The target is an HNH endonuclease family protein from an unclassified Bradyrhizobium, possibly just one domain of it: MFFSLDELKQVRMVLESIEDHLRGWNGSKQGLGGERVSRAKLAIEHVMPRNWQQHWPVQGIDEEDRDRLIHTLGNLTLLTGKLNSTVSNGPWSGANSKRVGFEGHDVLILNRDLLKRGGSEWTDAAIRERTKSWCV

The starting binder is a nanobody, numbered sequentially along its chain: QVQLQESGGGLVQAGGSLRLSCVASGRISDGSMLVWFRQAPGKERKFVAAIVLGFTFYAESVKGRFTISRDNAKNTVHLQMNSLKPEDTAVYYCHSRDYDEDADYWGKGTQVTVSS

Structure prediction before any mutation:
């Protein structure tokens, strides 16, 4: 499943609004640590990658359901710079892993949130729980 | 440039209701975040409610009493305020944040006064 250009803009805007909510809305443009985070270079990243087959075997769902699940808000975040393809398609943990990649981008509270939720692994259940937490 | 104009403020007794409106003049993308803030005299401006693409956020002090909504066809955002309290007295400001262009716009505000 691929997002259209318009769908990508909308997803980015929703993720940015969640980030603003997490940072607080006190009439200030200040971000985490008192500064507004630049939004000009943000990129959408799948936590569990679209190319999940090698490192992210399914447990308790079929592959079609997995392919739909990875495109939900709970599996999406924003990065201040793109991960290289080895990390972006890699497993959750390990030396060149998603977790390590996200630790380098933790200025956004969105990424601190997913690191807190993920722990030792990032699962289908974690995706569903995070998606539910953003739906109000 | 976008200009925002609030309306619907006024004097109301505690327990009453008001409906605020904010009309935008100019292009606001469907993905823009629309926010209500309020500022009581001598206090800092504080967040009240926000809406973006159907997702809503509320300050804890107004949850269950206020409802934010958007009418894209009329380029308008509303704040339905029920069960009003004297502490809701403030100037209410409409704010638009365009994430695509990283631009912010503010209205001039509308006074809400809740008498006991």

The site combines a helical face, running from the target's Lys9 to His21, with a loop around Trp25 and a C-terminal patch from Trp134 to Val136. Arg36 and Arg39 lie nearby. Every structure here is a model, and computation alone decides whether an edit helps, hurts or leaves binding unchanged. Each round edits the template, the best design so far.

## Round 1: Position 55

What does proline in place of Phe55 do in the binder's CDR2? It ranks worse. The phenyl ring rests against the target's Val14, Leu73 and Cys135, a hydrophobic patch that proline probably cannot cover. The variant has no reliable pose.

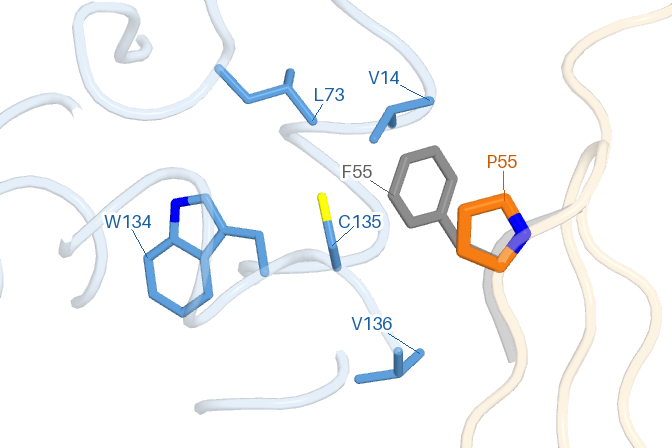
Proline in place of Phe55, overlaid on the earlier pose near Val14, Leu73 and Cys135, with the old side chain gray, the new one orange and target residues blue. Throughout, dashed lines are the polar contacts of just the one model drawn; the text follows the consensus of the predictions, so the two can differ.

## Round 2: Position 99

How does CDR3 take proline in place of Tyr99? The result is a predicted loss. Tyrosine lies along the target's Met13, Glu16, Ser17 and Asp20, hydrogen bonding to the last. Proline has neither that reach nor a hydroxyl, and its binding position is uncertain.

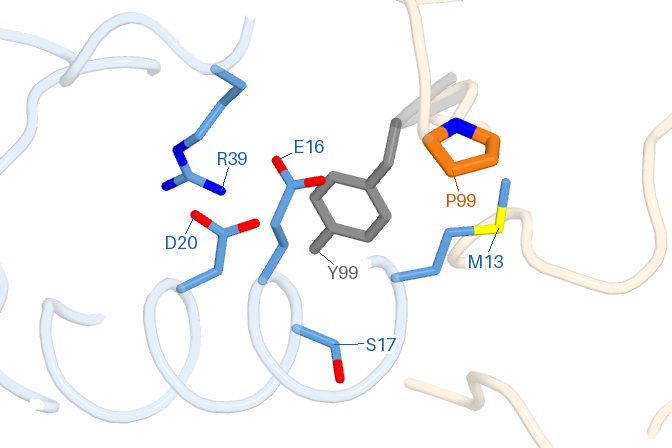
Proline in place of Tyr99, overlaid on the earlier pose beside Met13, Glu16, Ser17 and Asp20.

## Round 3: Position 102

What about glycine in place of Asp102, also in CDR3? This is expected to hurt. Aspartate forms a salt bridge with the target's Arg36. Glycine removes the charge and may loosen the loop, though no trustworthy pose emerges to show which matters.

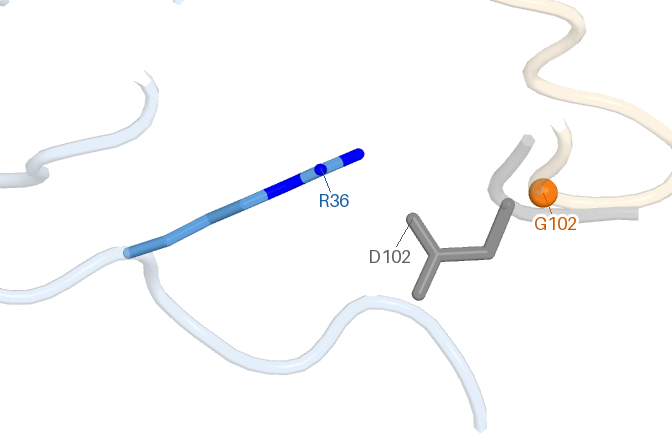
Glycine in place of Asp102, overlaid on the earlier pose near Arg36.

## Round 4: Position 97

Does proline in place of Arg97 suit CDR3? It is inferior by the score. The arginine sits near the target's Arg36 and Arg39, so removing it might ease repulsion. Yet the variant cannot be placed reliably, perhaps because proline also constrains the backbone.

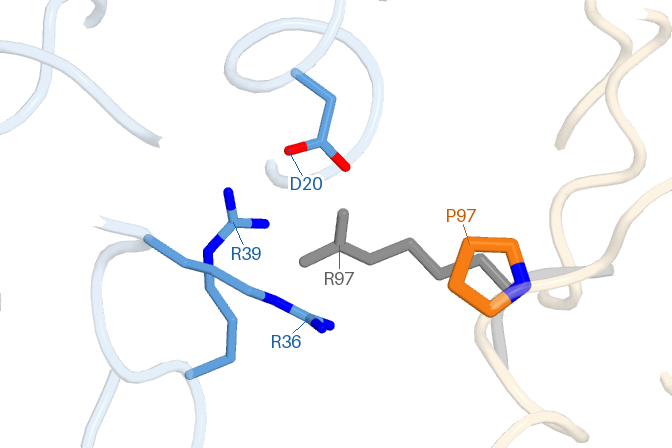
Proline in place of Arg97, overlaid on the earlier pose near Asp20, Arg36 and Arg39.

## Round 5: Position 54

What follows from threonine in place of Gly54 in CDR2? It brings a predicted gain and enters the template. Neither residue touches the target consistently, and neighbouring Leu53 loses contact with the target's Val14. The contacts do not explain the gain.

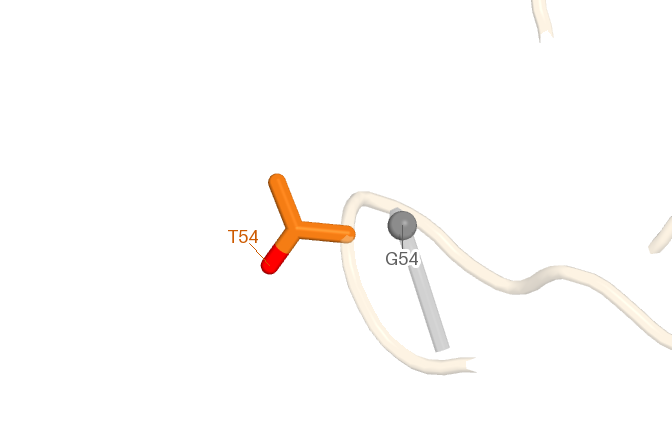
Threonine in place of Gly54, with no target residue close enough to draw.

## Round 6: Positions 34, 50 and 56

What happens with methionine in place of Leu34 in CDR1, plus methionine in place of Ala50 and leucine in place of Thr56 in CDR2? The modelled interface improves, and all three are kept.

The pose shifts. Ala50 touches the target's Trp25, whereas the longer Met50 meets Ser17 and His21. Leu56 finds a hydrophobic partner in Val136, where threonine has none, and position 34 still makes no lasting contact. The binder's Phe57 trades Ser17 for Trp134, and its Arg45 hydrogen bonds to the backbone of Asn26. The added packing may help, but no single edit can take the credit.

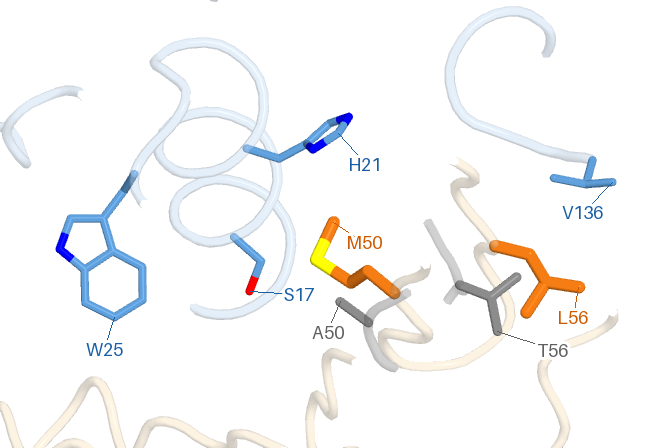
Methionine in place of Ala50 and leucine in place of Thr56, with Ser17, His21, Trp25 and Val136.

## Round 7: Positions 53, 99 and 102

How do tryptophan in place of Leu53, tryptophan in place of Tyr99 and tyrosine in place of Asp102 fare together? They rank far worse. In the template, Leu53 fits against the target's Gln10, Met13 and Val14, and Tyr99 bonds to Asp20, while Asp102 no longer has a regular partner. Larger rings may crowd the helix, but without a dependable pose the cause stays open.

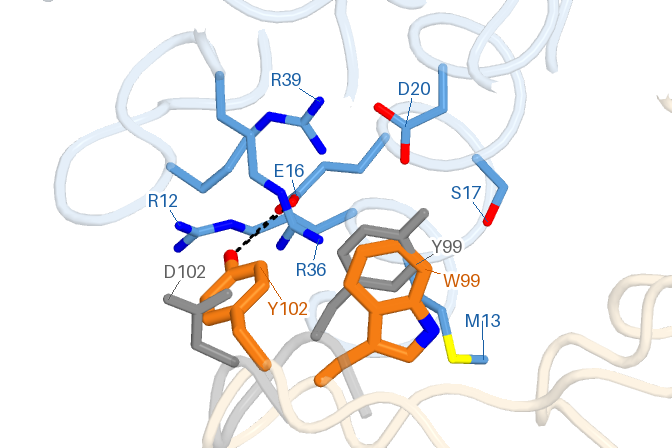
Tryptophan in place of Tyr99 and tyrosine in place of Asp102, near Met13, Asp20, Arg36 and Arg39.

## Round 8: Position 97

Can CDR3 use lysine in place of Arg97? The swap is a predicted loss. Arginine lies against the target's Arg36 despite their like charges, as flat guanidinium groups can. Lysine keeps the nearby positive charge but loses the packing, suggesting that shape matters here.

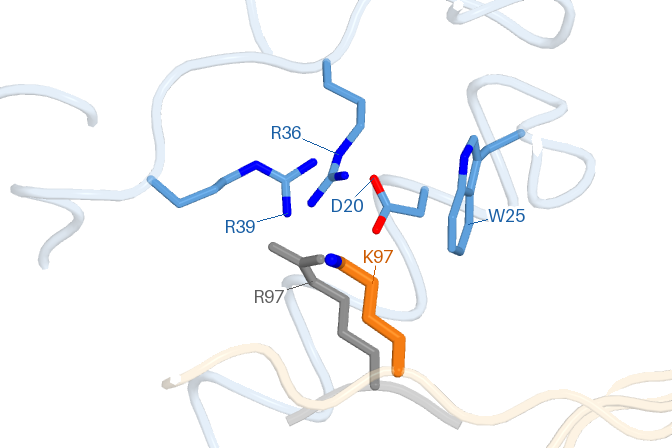
Lysine in place of Arg97, with Asp20, Trp25, Arg36 and Arg39.

## Round 9: Positions 33, 95 and 100

What comes of tyrosine in place of Met33 in CDR1, with tryptophan in place of both His95 and Asp100 in CDR3? The modelled interface deteriorates sharply. Tyr33 keeps the contact with the target's Ser17 and adds a hydrogen bond to Asp20, while Trp95 touches Leu32 as well as Trp25. However, Trp100 merely leans on Lys9, where aspartate forms a salt bridge, and the pose moves, breaking the binder's contacts with Asn26. These losses may outweigh the additions.

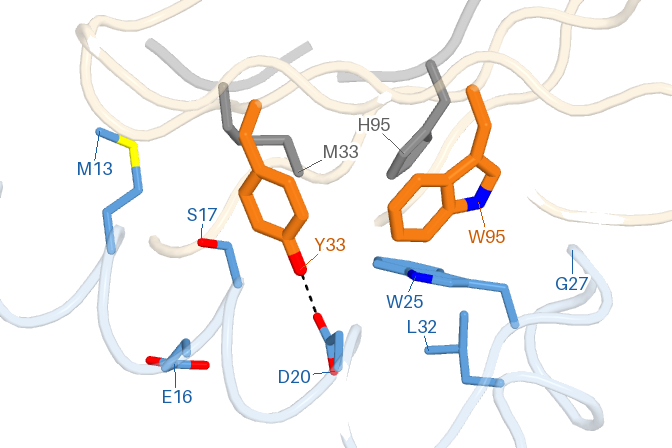
Tyrosine in place of Met33 and tryptophan in place of His95, with Ser17, Asp20, Trp25 and Leu32.

## Round 10: Position 104

Does serine in place of Asp104 matter in CDR3? The ranking is essentially unchanged, so the template stays. Aspartate contacts the target's Trp25 and pairs with Arg36, whereas serine only grazes Trp25. Meanwhile, the binder's Arg97 forms a salt bridge with Asp20, possibly offsetting the lost one.

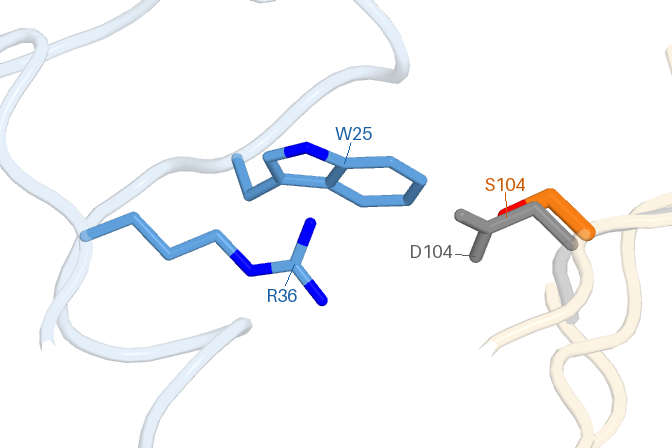
Serine in place of Asp104, with Trp25 and Arg36.

## Round 11: Position 100

What about phenylalanine in place of Asp100, on its own? It is expected to hurt badly. The ring touches the target's Lys9 but cannot form aspartate's salt bridge, and the binder's Met50 loses His21. As with tryptophan in round 9, hydrophobic bulk seems a poor substitute for a complementary charge.

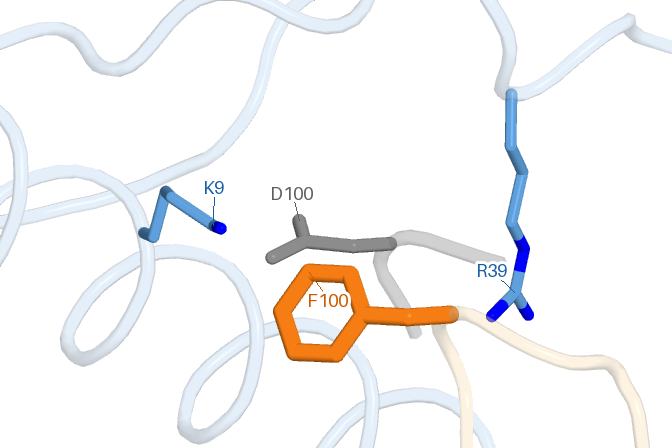
Phenylalanine in place of Asp100, with Lys9 and Arg39.

## Round 12: Position 99

How does aspartate in place of Tyr99 compare? It is far inferior by the score, and its pose is unresolved. The edit removes the ring lying along the helix and would put negative charge near the target's Glu16 and Asp20, plausibly adding repulsion to lost packing.

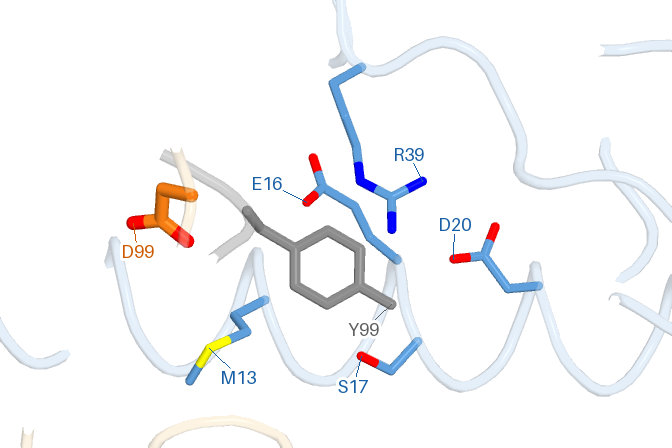
Aspartate in place of Tyr99, with Met13, Glu16, Ser17 and Asp20.

## Round 13: Position 56

Will CDR2 accept proline in place of Leu56? The predicted loss is large. Leucine sits against the target's Val136, while proline just brushes Trp134 and Cys135. The binder's Val52 and Leu53 also lose Met13, so the disturbance seems to spread along the loop.

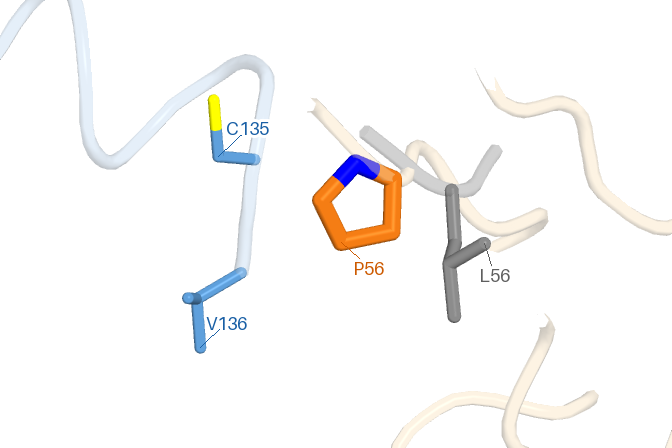
Proline in place of Leu56, with Cys135 and Val136.

## Round 14: Position 52

What does isoleucine in place of Val52 change in CDR2? It ranks much worse. Both residues touch the target's Met13 and Val14, but isoleucine loses Ser17, and contacts shift elsewhere. One extra carbon may be too much for a snug fit, though the contacts hardly explain so large a drop.

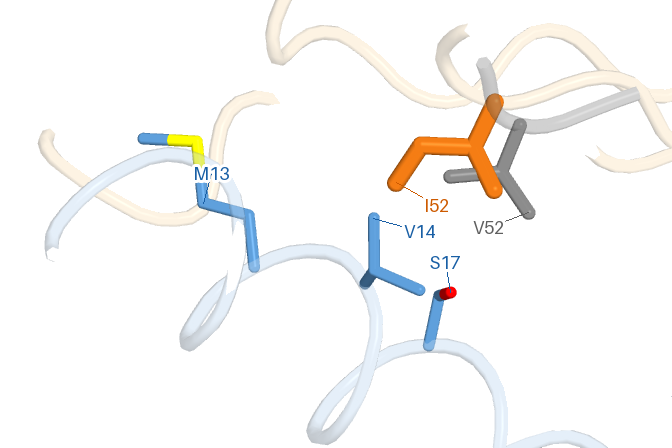
Isoleucine in place of Val52, with Met13, Val14 and Ser17.

## Round 15: Positions 57, 98 and 99

What happens with lysine in place of Phe57 and glutamate in place of both Asp98 and Tyr99? Together they bring a heavy predicted loss and no credible pose. Asp98 has no stable target contact, but Phe57 nestles against the target's Ile18 and Trp134, and Tyr99 faces its acidic helix residues. Charges probably suit neither aromatic position, although the effects cannot be separated.

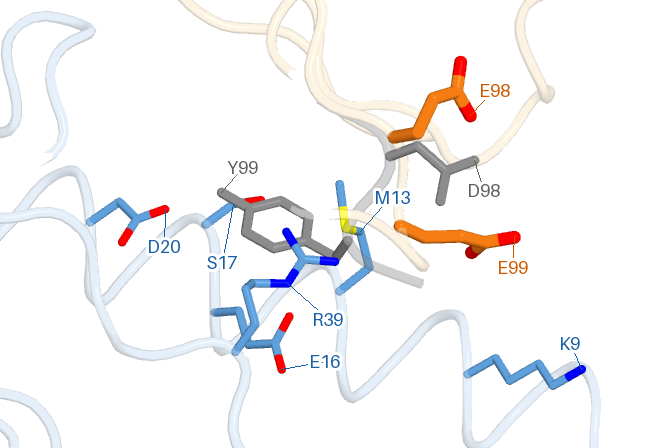
Glutamate in place of both Tyr99 and Asp98, near Lys9, Glu16, Asp20 and Arg39.

## Round 16: Position 97

How does valine in place of Arg97 fare? It ranks far worse, and the complex cannot be modelled with confidence. Valine removes the like charge near the target's Arg36 but is probably too short to keep arginine's packing. With proline and lysine also losing, arginine's combination of reach and a flat tip appears useful.

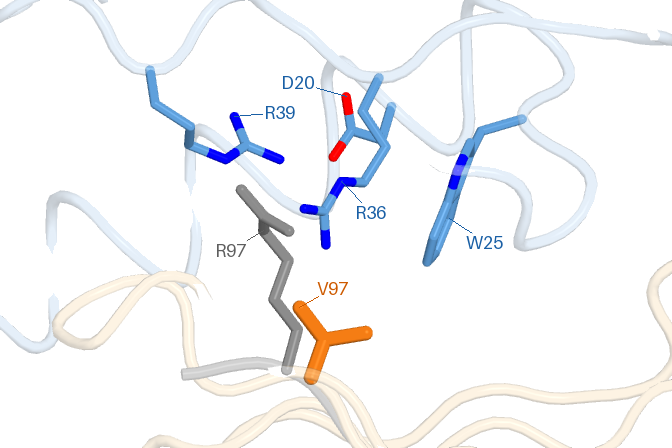
Valine in place of Arg97, with Asp20, Trp25, Arg36 and Arg39.

## Round 17: Position 95

And valine in place of His95, at the base of CDR3? The modelled interface improves, making this the new template. Both residues touch the target's Trp25, but with valine the binder's Met33 reaches that ring too, and Phe37 meets Gly27. Arg97 leaves Arg36 for a salt bridge with Asp20. That switch brings no net gain in round 10, so the compact, nonpolar fit around Trp25 may be what counts.

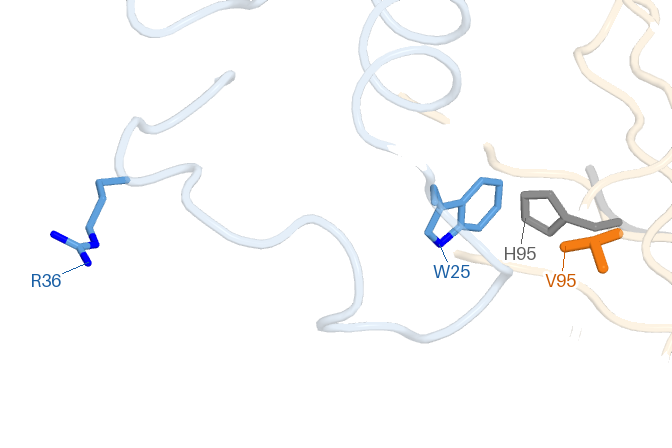
Valine in place of His95, with Trp25 and Arg36.

## Round 18: Position 57

What does histidine in place of Phe57 do in CDR2? The modelled interface deteriorates markedly. Histidine hydrogen bonds to the target's His21, and the binder's Leu56 gains a backbone bond with Val136. But phenylalanine's contacts with Ile18 and Trp134 disappear, and Val52 and Leu53 lose Met13. The new polar bonds apparently cannot repay the lost hydrophobic packing.

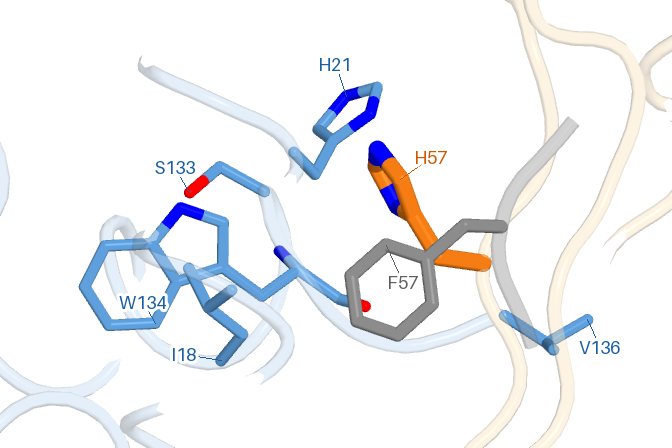
Histidine in place of Phe57, with Ile18, His21, Trp134 and Val136.

## What this target wants

The best design comes from round 17 and ranks far above the start, with a confidently predicted interface. It carries Met34, Met50, Thr54, Leu56 and Val95: QVQLQESGGGLVQAGGSLRLSCVASGRISDGSMMVWFRQAPGKERKFVAMIVLTFLFYAESVKGRFTISRDNAKNTVHLQMNSLKPEDTAVYYCVSRDYDEDADYWGKGTQVTVSS

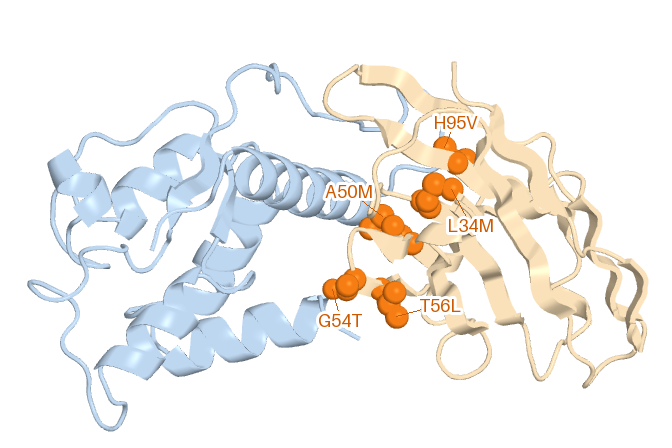
The final complex, with the target pale blue, the binder pale orange and side chains that differ from the start as orange spheres.

The predictions favor a hydrophobic CDR2. The binder's Val52 and Leu53 cover the target's Met13 and Val14, Phe55 reaches Leu73 and Cys135, and Phe57 meets Ile18 and Trp134. Met50 and Leu56 belong to a favorable combination, and Thr54 is preferred over glycine for reasons the contacts leave unclear.

In CDR3, they favor a compact, nonpolar Val95, which joins Met33 and framework Phe37 around the target's Trp25. Along the helix, they favor Tyr99 for its ring and its hydrogen bond to Asp20, Arg97 reaching that same aspartate, and an acidic Asp100 opposite Lys9. Position 104 tolerates serine.

They disfavor proline at binder positions 55, 56, 97 and 99, extra bulk at 52, polar residues at 57, acids at 99 and aromatics at 100. New contacts seem to offer little when they displace existing packing or a well-placed charge pair.